Mutational analysis of a nanobody against a DUF2789 domain-containing protein

The target, a DUF2789 domain-containing protein from Pseudomonadota, has the sequence: MEPVDHDMCELFAQLGLPSEPDAVRDFIRRHRPLASGVQLHEASLWTPAQAALLRDALQQDSDWAGVVDRLNAALHP

The starting nanobody, numbered sequentially like the target, is: QVQLQESGGGLVQAGGSLRLSCAASGNTLYYGLMGWYRQAPGKEREFVAAILSERLKAYADSVKGRFTISRDNAKNTVYLQMNSLKPEDTAVYYCASQNDKYWGQGTQVTVSS

Structure prediction before any mutation:
């Protein structure tokens, strides 16, 4: 399993977002914290396709579930 | 740059099947998220299906169990297999890539009762 920073950058690349480490950190800093009660996939950050994939990631693939959990935690400190 | 072209639409009776294709331009392998959307006359465009990898796909609730998205990287093509079609599936279907930045021209699907 790759380090957390690598997996997070790869998730951003796959979603079509800027994926360099600094870009990923800036994205998280700019958008944290999500409002209370707003689930990750419900945030206004995502296209409909991105939102649907994030919602389902926790149920389909343990490798992606881990990095999506970490993204959720980063946006809900 | 990415150019997308849909094909495979047409007229089909309810209960029937169609397979849509979305070909990326120029033998260029597209990497990353691809999605299908549809828009019926007088309605807003709605999400249908998306693929990130063969192990991560998502579907709108209205199409789960009937539609399957897949990708053939060797052909730079994404597919939407549509089974058990219903009149409410009638729409122009669009493929989109790269954070919905690039879109195809659309292909008409008409399902008659």
């Amino acid at each position: 399993m790759e380090p957390v920073d690598h997996d997070m950058c790869e998730l951003f690349a796959q979603l079509g977002l800027p994926s360099e480490p600094d870009a990923v950190r800036d994205f998280i800093r700019r958008h944290r914290p999500l409002a209370s009660g707003v689930q990750l996939h419900e945030a206004s950050l995502w296209t409909p396709a991105q939102a649907a994939l994030l919602r389902d990631a926790l149920q389909q693939d343990s490798d992606w579930a881990g990095v999506v959990d970490r993204l959720n935690a980063a946006l809900h400190p | 740059q990415v150019q997308l072209q849909e094909s495979g639409g047409g007229l089909v009776q309810a209960g029937g099947s169609l397979r849509l294709s979305c070909a990326a331009s120029g033998n260029t392998l597209y990497y990353g998220l691809m999605g299908w959307y549809r828009q019926a006359p007088g309605k807003e465009r709605e999400f249908v299906a998306a693929i990130l990898s063969e192990r991560l796909k998502a579907y709108a609730d209205s199409v789960k169990g009937r539609f399957t998205i897949s990708r053939d990287n060797a052909k730079n093509t994404v597919y939407l297999q549509m089974n058990s079609l219903k009149p409410e599936d009638t729409a122009v279907y669009y493929c989109a890539s790269q954070n919905d930045k690039y879109w195809g021209q659309g292909t008409q699907v008409t399902v008659s009762s």

All structures, and all gains, losses and ties in binding, are computed estimates rather than measurements.

L33M+S53N+A58V, placed in the starting nanobody, shifts predicted binding very unfavorably. Originally, CDR1 Leu33 forms a backbone hydrogen bond with target Gln14 and lies against target Ala49, Gln50 and Leu53. In CDR2, Ser53 grazes target Trp64 and Ala58 meets target Ala52 and Leu53. The variant cannot be placed reliably on the target, and no single mutation can be blamed.

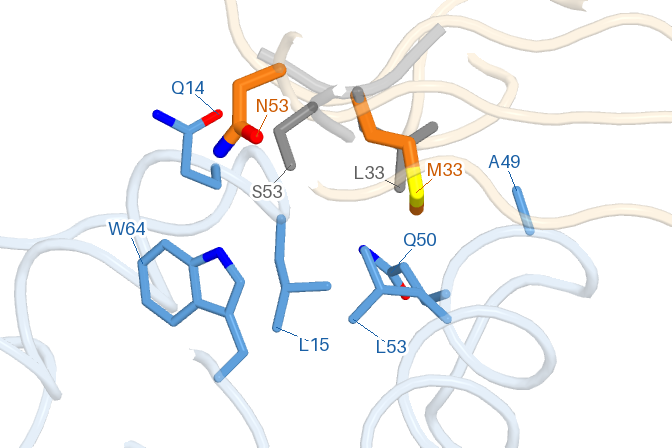
L33M and S53N near target Gln14, Leu53 and Trp64, with old side chains gray, new ones orange and target residues blue. Dashes in these pictures mark polar contacts in a single prediction; the text follows the consensus of the predictions, so the two can differ.

G32A+R55Y+D100L versus the parent sequence, meaning the best design so far, gives the parent a large predicted advantage. CDR1 Gly32 skims target Gln14, CDR2 Arg55 forms a salt bridge with target Asp63, and CDR3 Asp100 rests on target Thr47. The variant removes both binder charges but yields no dependable complex to explain the loss.

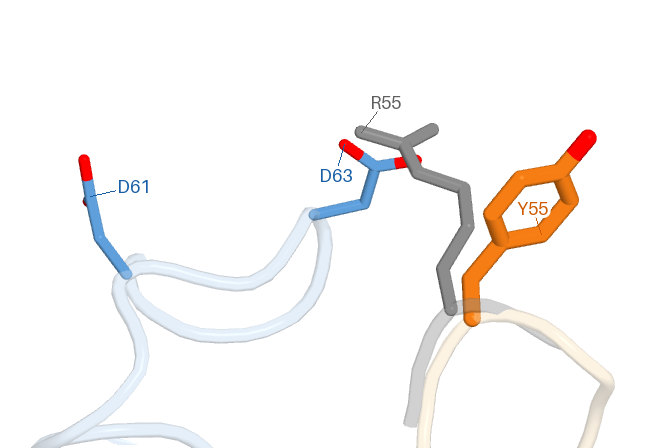
R55Y beside target Asp61 and Asp63.

The modelled interaction between the target and the Y31D variant suffers. Both tyrosine and aspartate at this CDR1 position only brush target Gln14, so the contacts do not explain the decline.

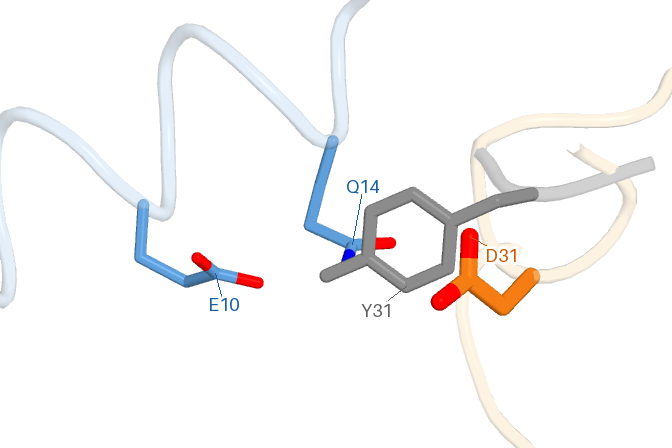
Y31D with target Glu10 and Gln14.

R55N, introduced into the parent sequence, leaves predicted binding about where it was. The salt bridge to target Asp63 becomes a hydrogen bond, and Asn55 also contacts target Ser62. A neutral polar group apparently suffices here, but the parent keeps arginine.

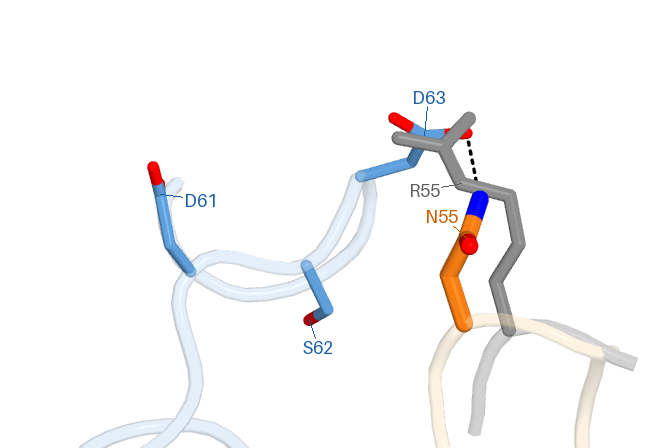
R55N near target Ser62 and Asp63.

For L56N versus the parent sequence, the computed advantage goes to the parent. CDR2 Leu56 lies against target Leu53, Asp56, Ala57 and Trp64, whereas asparagine meets only target Ser62 and Trp64. A polar amide probably suits this largely hydrophobic patch poorly.

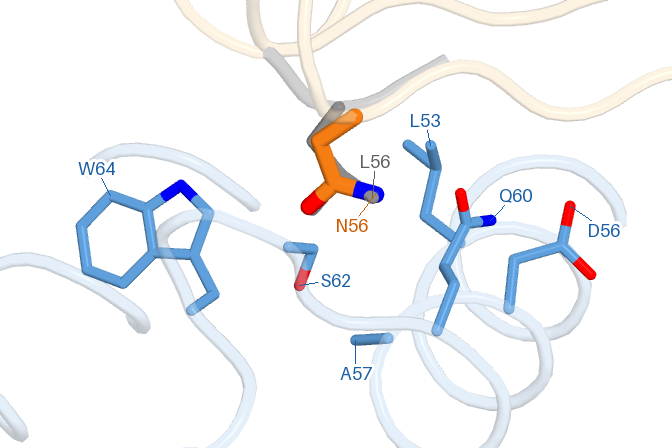
L56N among target Leu53, Ala57, Ser62 and Trp64.

The predicted interaction between the target and the L52F variant suffers greatly. CDR2 Leu52 sits against target Gln14, Leu53 and Trp64, but phenylalanine gives no trustworthy binding geometry. Its rigid ring may be too bulky for this space.

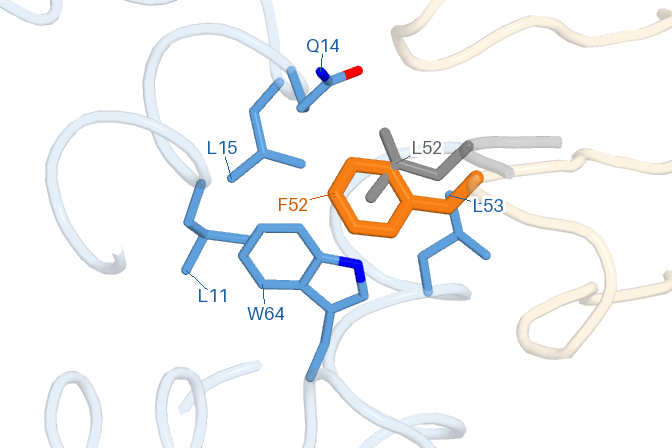
L52F with target Gln14, Leu53 and Trp64.

L52M, placed in the parent sequence, shifts predicted binding favorably. Methionine retains the contacts with target Gln14, Leu53 and Trp64. Since the partners are unchanged, the gain may reflect a closer fit by a flexible, unbranched side chain that remains hydrophobic. L52M is carried forward.

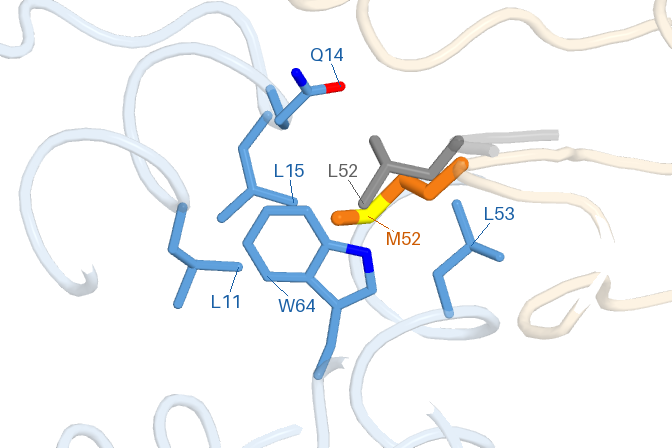
L52M among target Leu11, Gln14, Leu53 and Trp64.

Y30W+G32N+A50G versus the new parent sequence strongly favors the parent in computed binding. In CDR1, Trp30 loses tyrosine's faint contact with target Ala13 and Gln14, which Asn32 only skims. In CDR2, Ala50 rests on target Ala49 and Leu53, while glycine scarcely reaches the latter. Binder Ser53 also loses a hydrogen bond to target Asp63, and binder Leu56 leaves target Asp56 and Ser62. Removing the Ala50 methyl may loosen the interface, although its effect is not isolated.

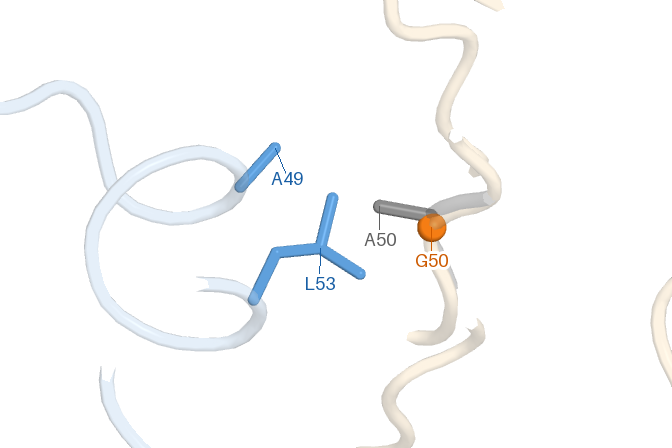
A50G beside target Ala49 and Leu53.

The modelled interaction with the M52R variant suffers severely. Arginine forms hydrogen bonds with target Gln14 but gives up methionine's packing against target Leu53 and Trp64. Binder Arg55 and Asn99 gain polar contacts, yet binder Leu33 and Ser53 lose hydrogen bonds and binder Ala50 leaves target Leu53. New polar bonds apparently cannot repay the cost of bringing a charge to this hydrophobic site.

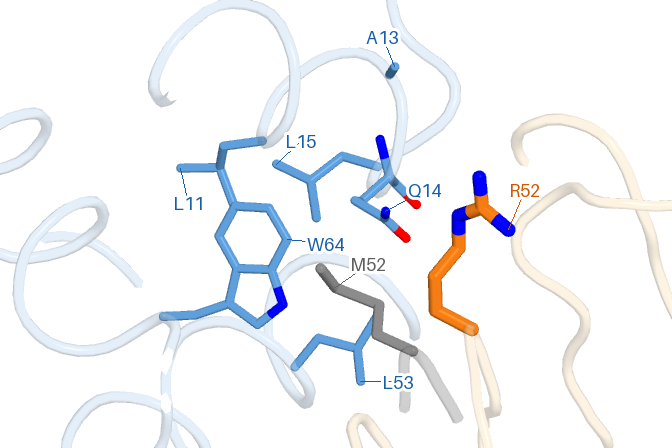
M52R near target Gln14, Leu53 and Trp64.

Y31G+L56F+D100Q, added to the parent sequence, shifts predicted binding unfavorably. Binder positions 31 and 100 keep their contacts, while Phe56 holds target Leu53, Ala57 and Trp64 but loses target Asp56 and Ser62. Hydrogen bonds from framework Tyr37 to target Ala49 and from CDR3 Asn99 to target Gln50 also disappear. This suggests a wider displacement, attributable only to the combination.

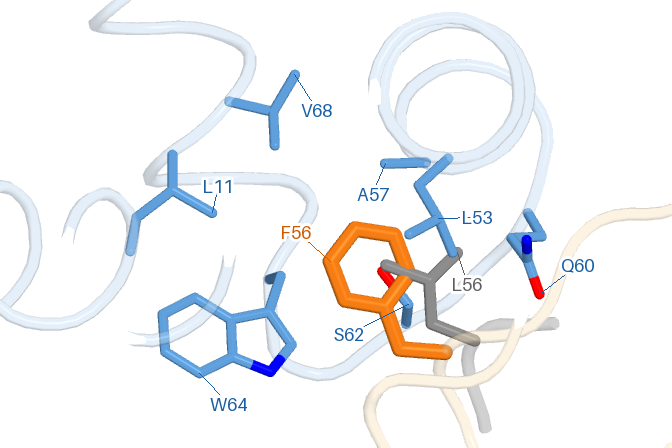
L56F among target Leu53, Ala57, Ser62 and Trp64.

For Q98G versus the parent sequence, the predicted advantage goes to the variant. CDR3 Gln98 grazes target Gly16, and glycine lightly touches target Leu15 and Gly16. Such marginal contacts explain little, though removing the side chain may let the loop settle more comfortably. Q98G joins L52M in the parent sequence.

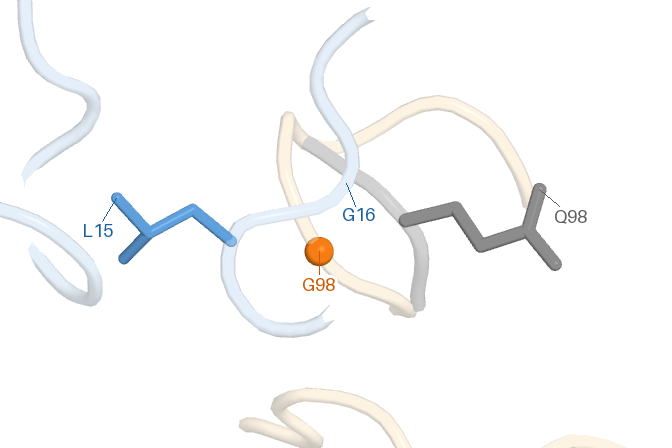
Q98G beside target Leu15 and Gly16.

The computed interaction between the target and the L33Y variant suffers greatly. Tyrosine keeps leucine's contacts, reaches target Leu15 and forms a hydrogen bond with target Thr47, but binder Ala50 loses contact with target Ala49. The ring may disturb neighboring packing in this background, although the contacts hardly account for so large a decline.

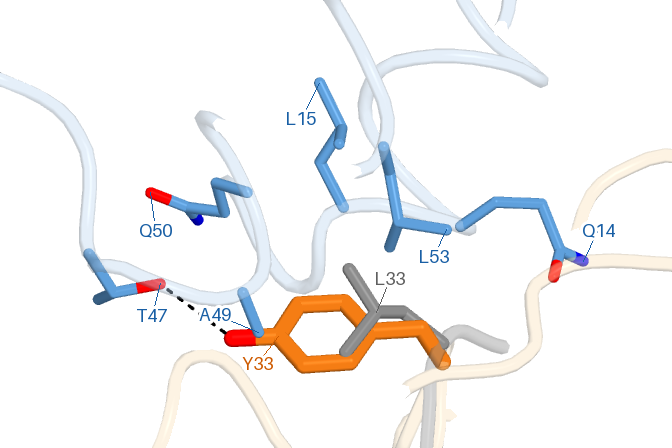
L33Y with target Leu15, Thr47 and Ala49.

Y30F+I51V+A58I, placed in the parent sequence, shifts predicted binding unfavorably. Binder position 30 still has no stable partner, and CDR2 Val51 loses isoleucine's slight contact with target Leu53. Ile58 adds target Asp56 to alanine's partners. Despite new contacts from binder Leu56, Gly98 and Asn99, binder Ala50 separates from target Ala49 and Leu53, and binder Leu56 from target Asp56. Crowding at position 58 is a possible but unisolated cause.

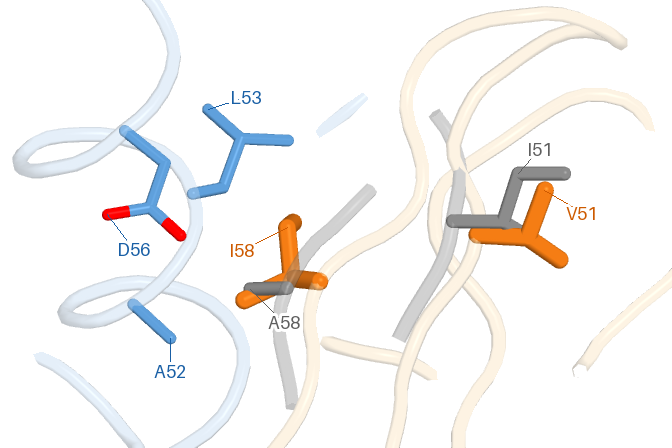
A58I and I51V near target Ala52, Leu53 and Asp56.

G98M versus the parent sequence favors the parent in modelled binding. Where glycine makes only glancing contacts, methionine lies against target Leu15, Ala49, Gln50 and Leu53 and adds a backbone hydrogen bond to target Thr47. These additions do not explain the loss, which may instead reflect reduced loop freedom.

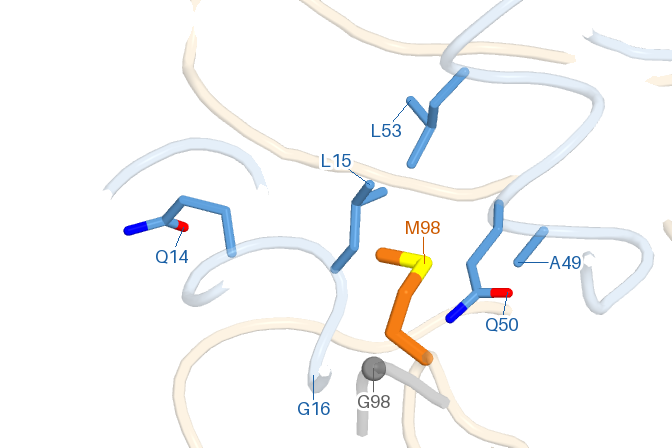
G98M among target Leu15, Ala49, Gln50 and Leu53.

The predicted interaction with the G32L+A50L+K57A variant suffers severely. In the parent sequence, Gly32 skims target Gln14, Ala50 fits against target Ala49 and Leu53, and CDR2 Lys57 makes a backbone hydrogen bond to target Gln60. No reliable complex emerges for the variant. Leucine may overfill either small site, but the mutations cannot be judged separately.

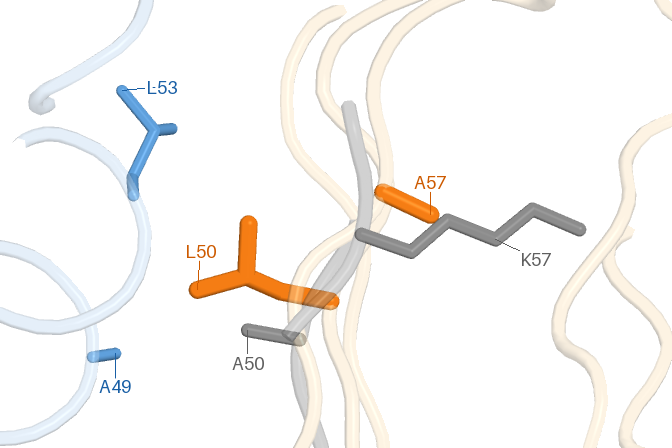
A50L and K57A with target Ala49 and Leu53.

G98V, introduced into the parent sequence, shifts computed binding unfavorably. Valine brushes target Gly16 but no longer target Leu15, while binder Arg55 gains packing against target Asp63. With glutamine, methionine and valine all trailing glycine, small size or backbone flexibility seems to matter more here than direct contact.

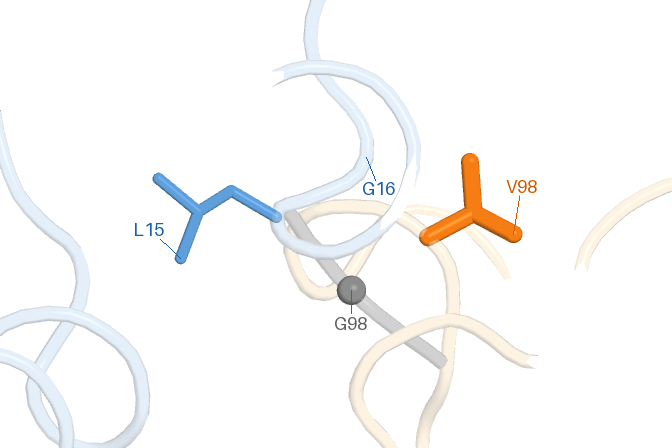
G98V beside target Leu15 and Gly16.

I51N versus the parent sequence is roughly a tie in predicted binding. Either residue only grazes target Leu53, which may explain the tolerance for a polar replacement. Binder Met52 gains contact with target Leu15 without evident benefit, and Ile51 is retained.

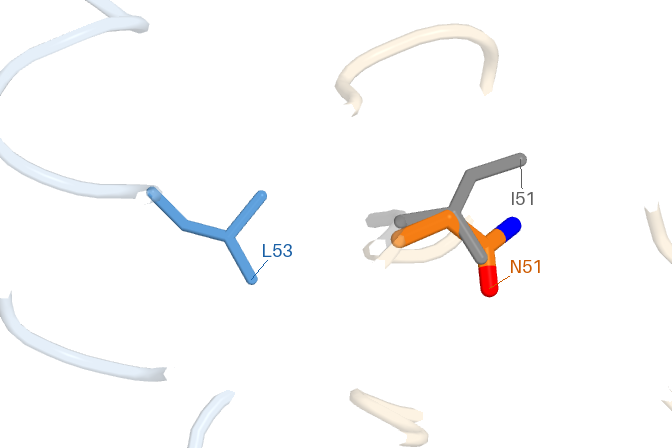
I51N near target Leu53.

The modelled interaction between the target and the L33Y+S53D+A58S variant benefits. Tyr33 preserves leucine's contacts and adds target Leu15. Asp53 forms a hydrogen bond with target Trp64, which serine merely brushed. Ser58 gives up alanine's contact with target Leu53 but stays against target Ala52, forming hydrogen bonds with that residue's backbone and with target Asp56. Because L33Y alone is strongly unfavorable in the same parent, one or both CDR2 mutations appear to compensate, perhaps through these polar bonds. All three are carried forward.

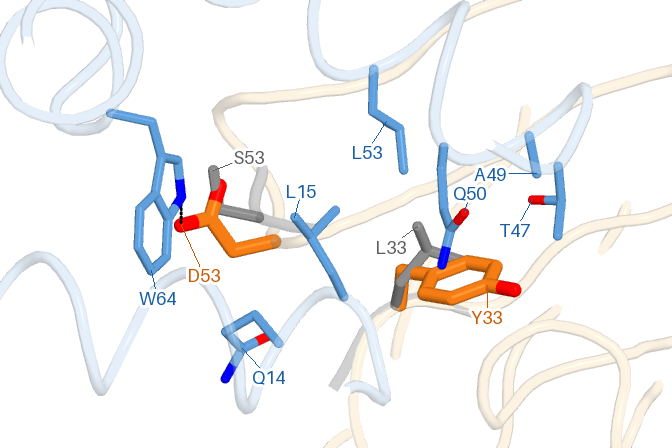
L33Y and S53D with target Gln14, Leu15, Leu53 and Trp64.

The best design overall is L33Y+L52M+S53D+A58S+Q98G, which has a confidently modelled interface and is predicted to bind far better than the starting nanobody: QVQLQESGGGLVQAGGSLRLSCAASGNTLYYGYMGWYRQAPGKEREFVAAIMDERLKSYADSVKGRFTISRDNAKNTVYLQMNSLKPEDTAVYYCASGNDKYWGQGTQVTVSS

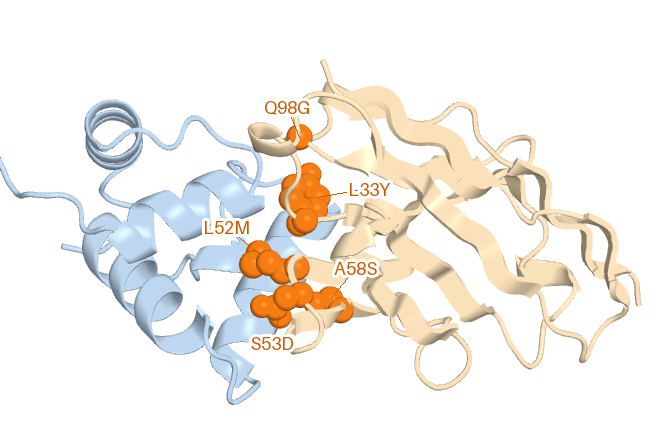
The final complex, with the target pale blue, the binder pale orange and side chains differing from the start as orange spheres.

The predictions favor a binder that covers target Leu53 and Trp64 with well-fitted aliphatic side chains from CDR2: methionine at 52 and leucine at 56, with alanine retained at 50 against target Ala49 and Leu53. Binder position 33 supplies a backbone hydrogen bond to target Gln14 and further packing, with tyrosine favored only alongside the short polar pair Asp53 and Ser58. Binder position 55 can engage target Asp63 through arginine or asparagine, and position 98 prefers glycine. Framework Tyr37 and Phe47 cover target Pro48 and Ala49, while CDR3 Asn99 and Asp100 meet target Gln50 and Thr47, although none of these binder residues is varied alone.

The predictions disfavor phenylalanine or arginine at binder position 52, asparagine at 56, aspartate at 31 and larger residues at 98. Less certainly, because the evidence comes from combined mutations, they also disfavor resizing Ala50 or placing branched hydrophobic residues at 58. Added contacts alone are a poor guide to predicted binding, particularly when they come at the expense of the close packing around target Ala49, Leu53 and Trp64.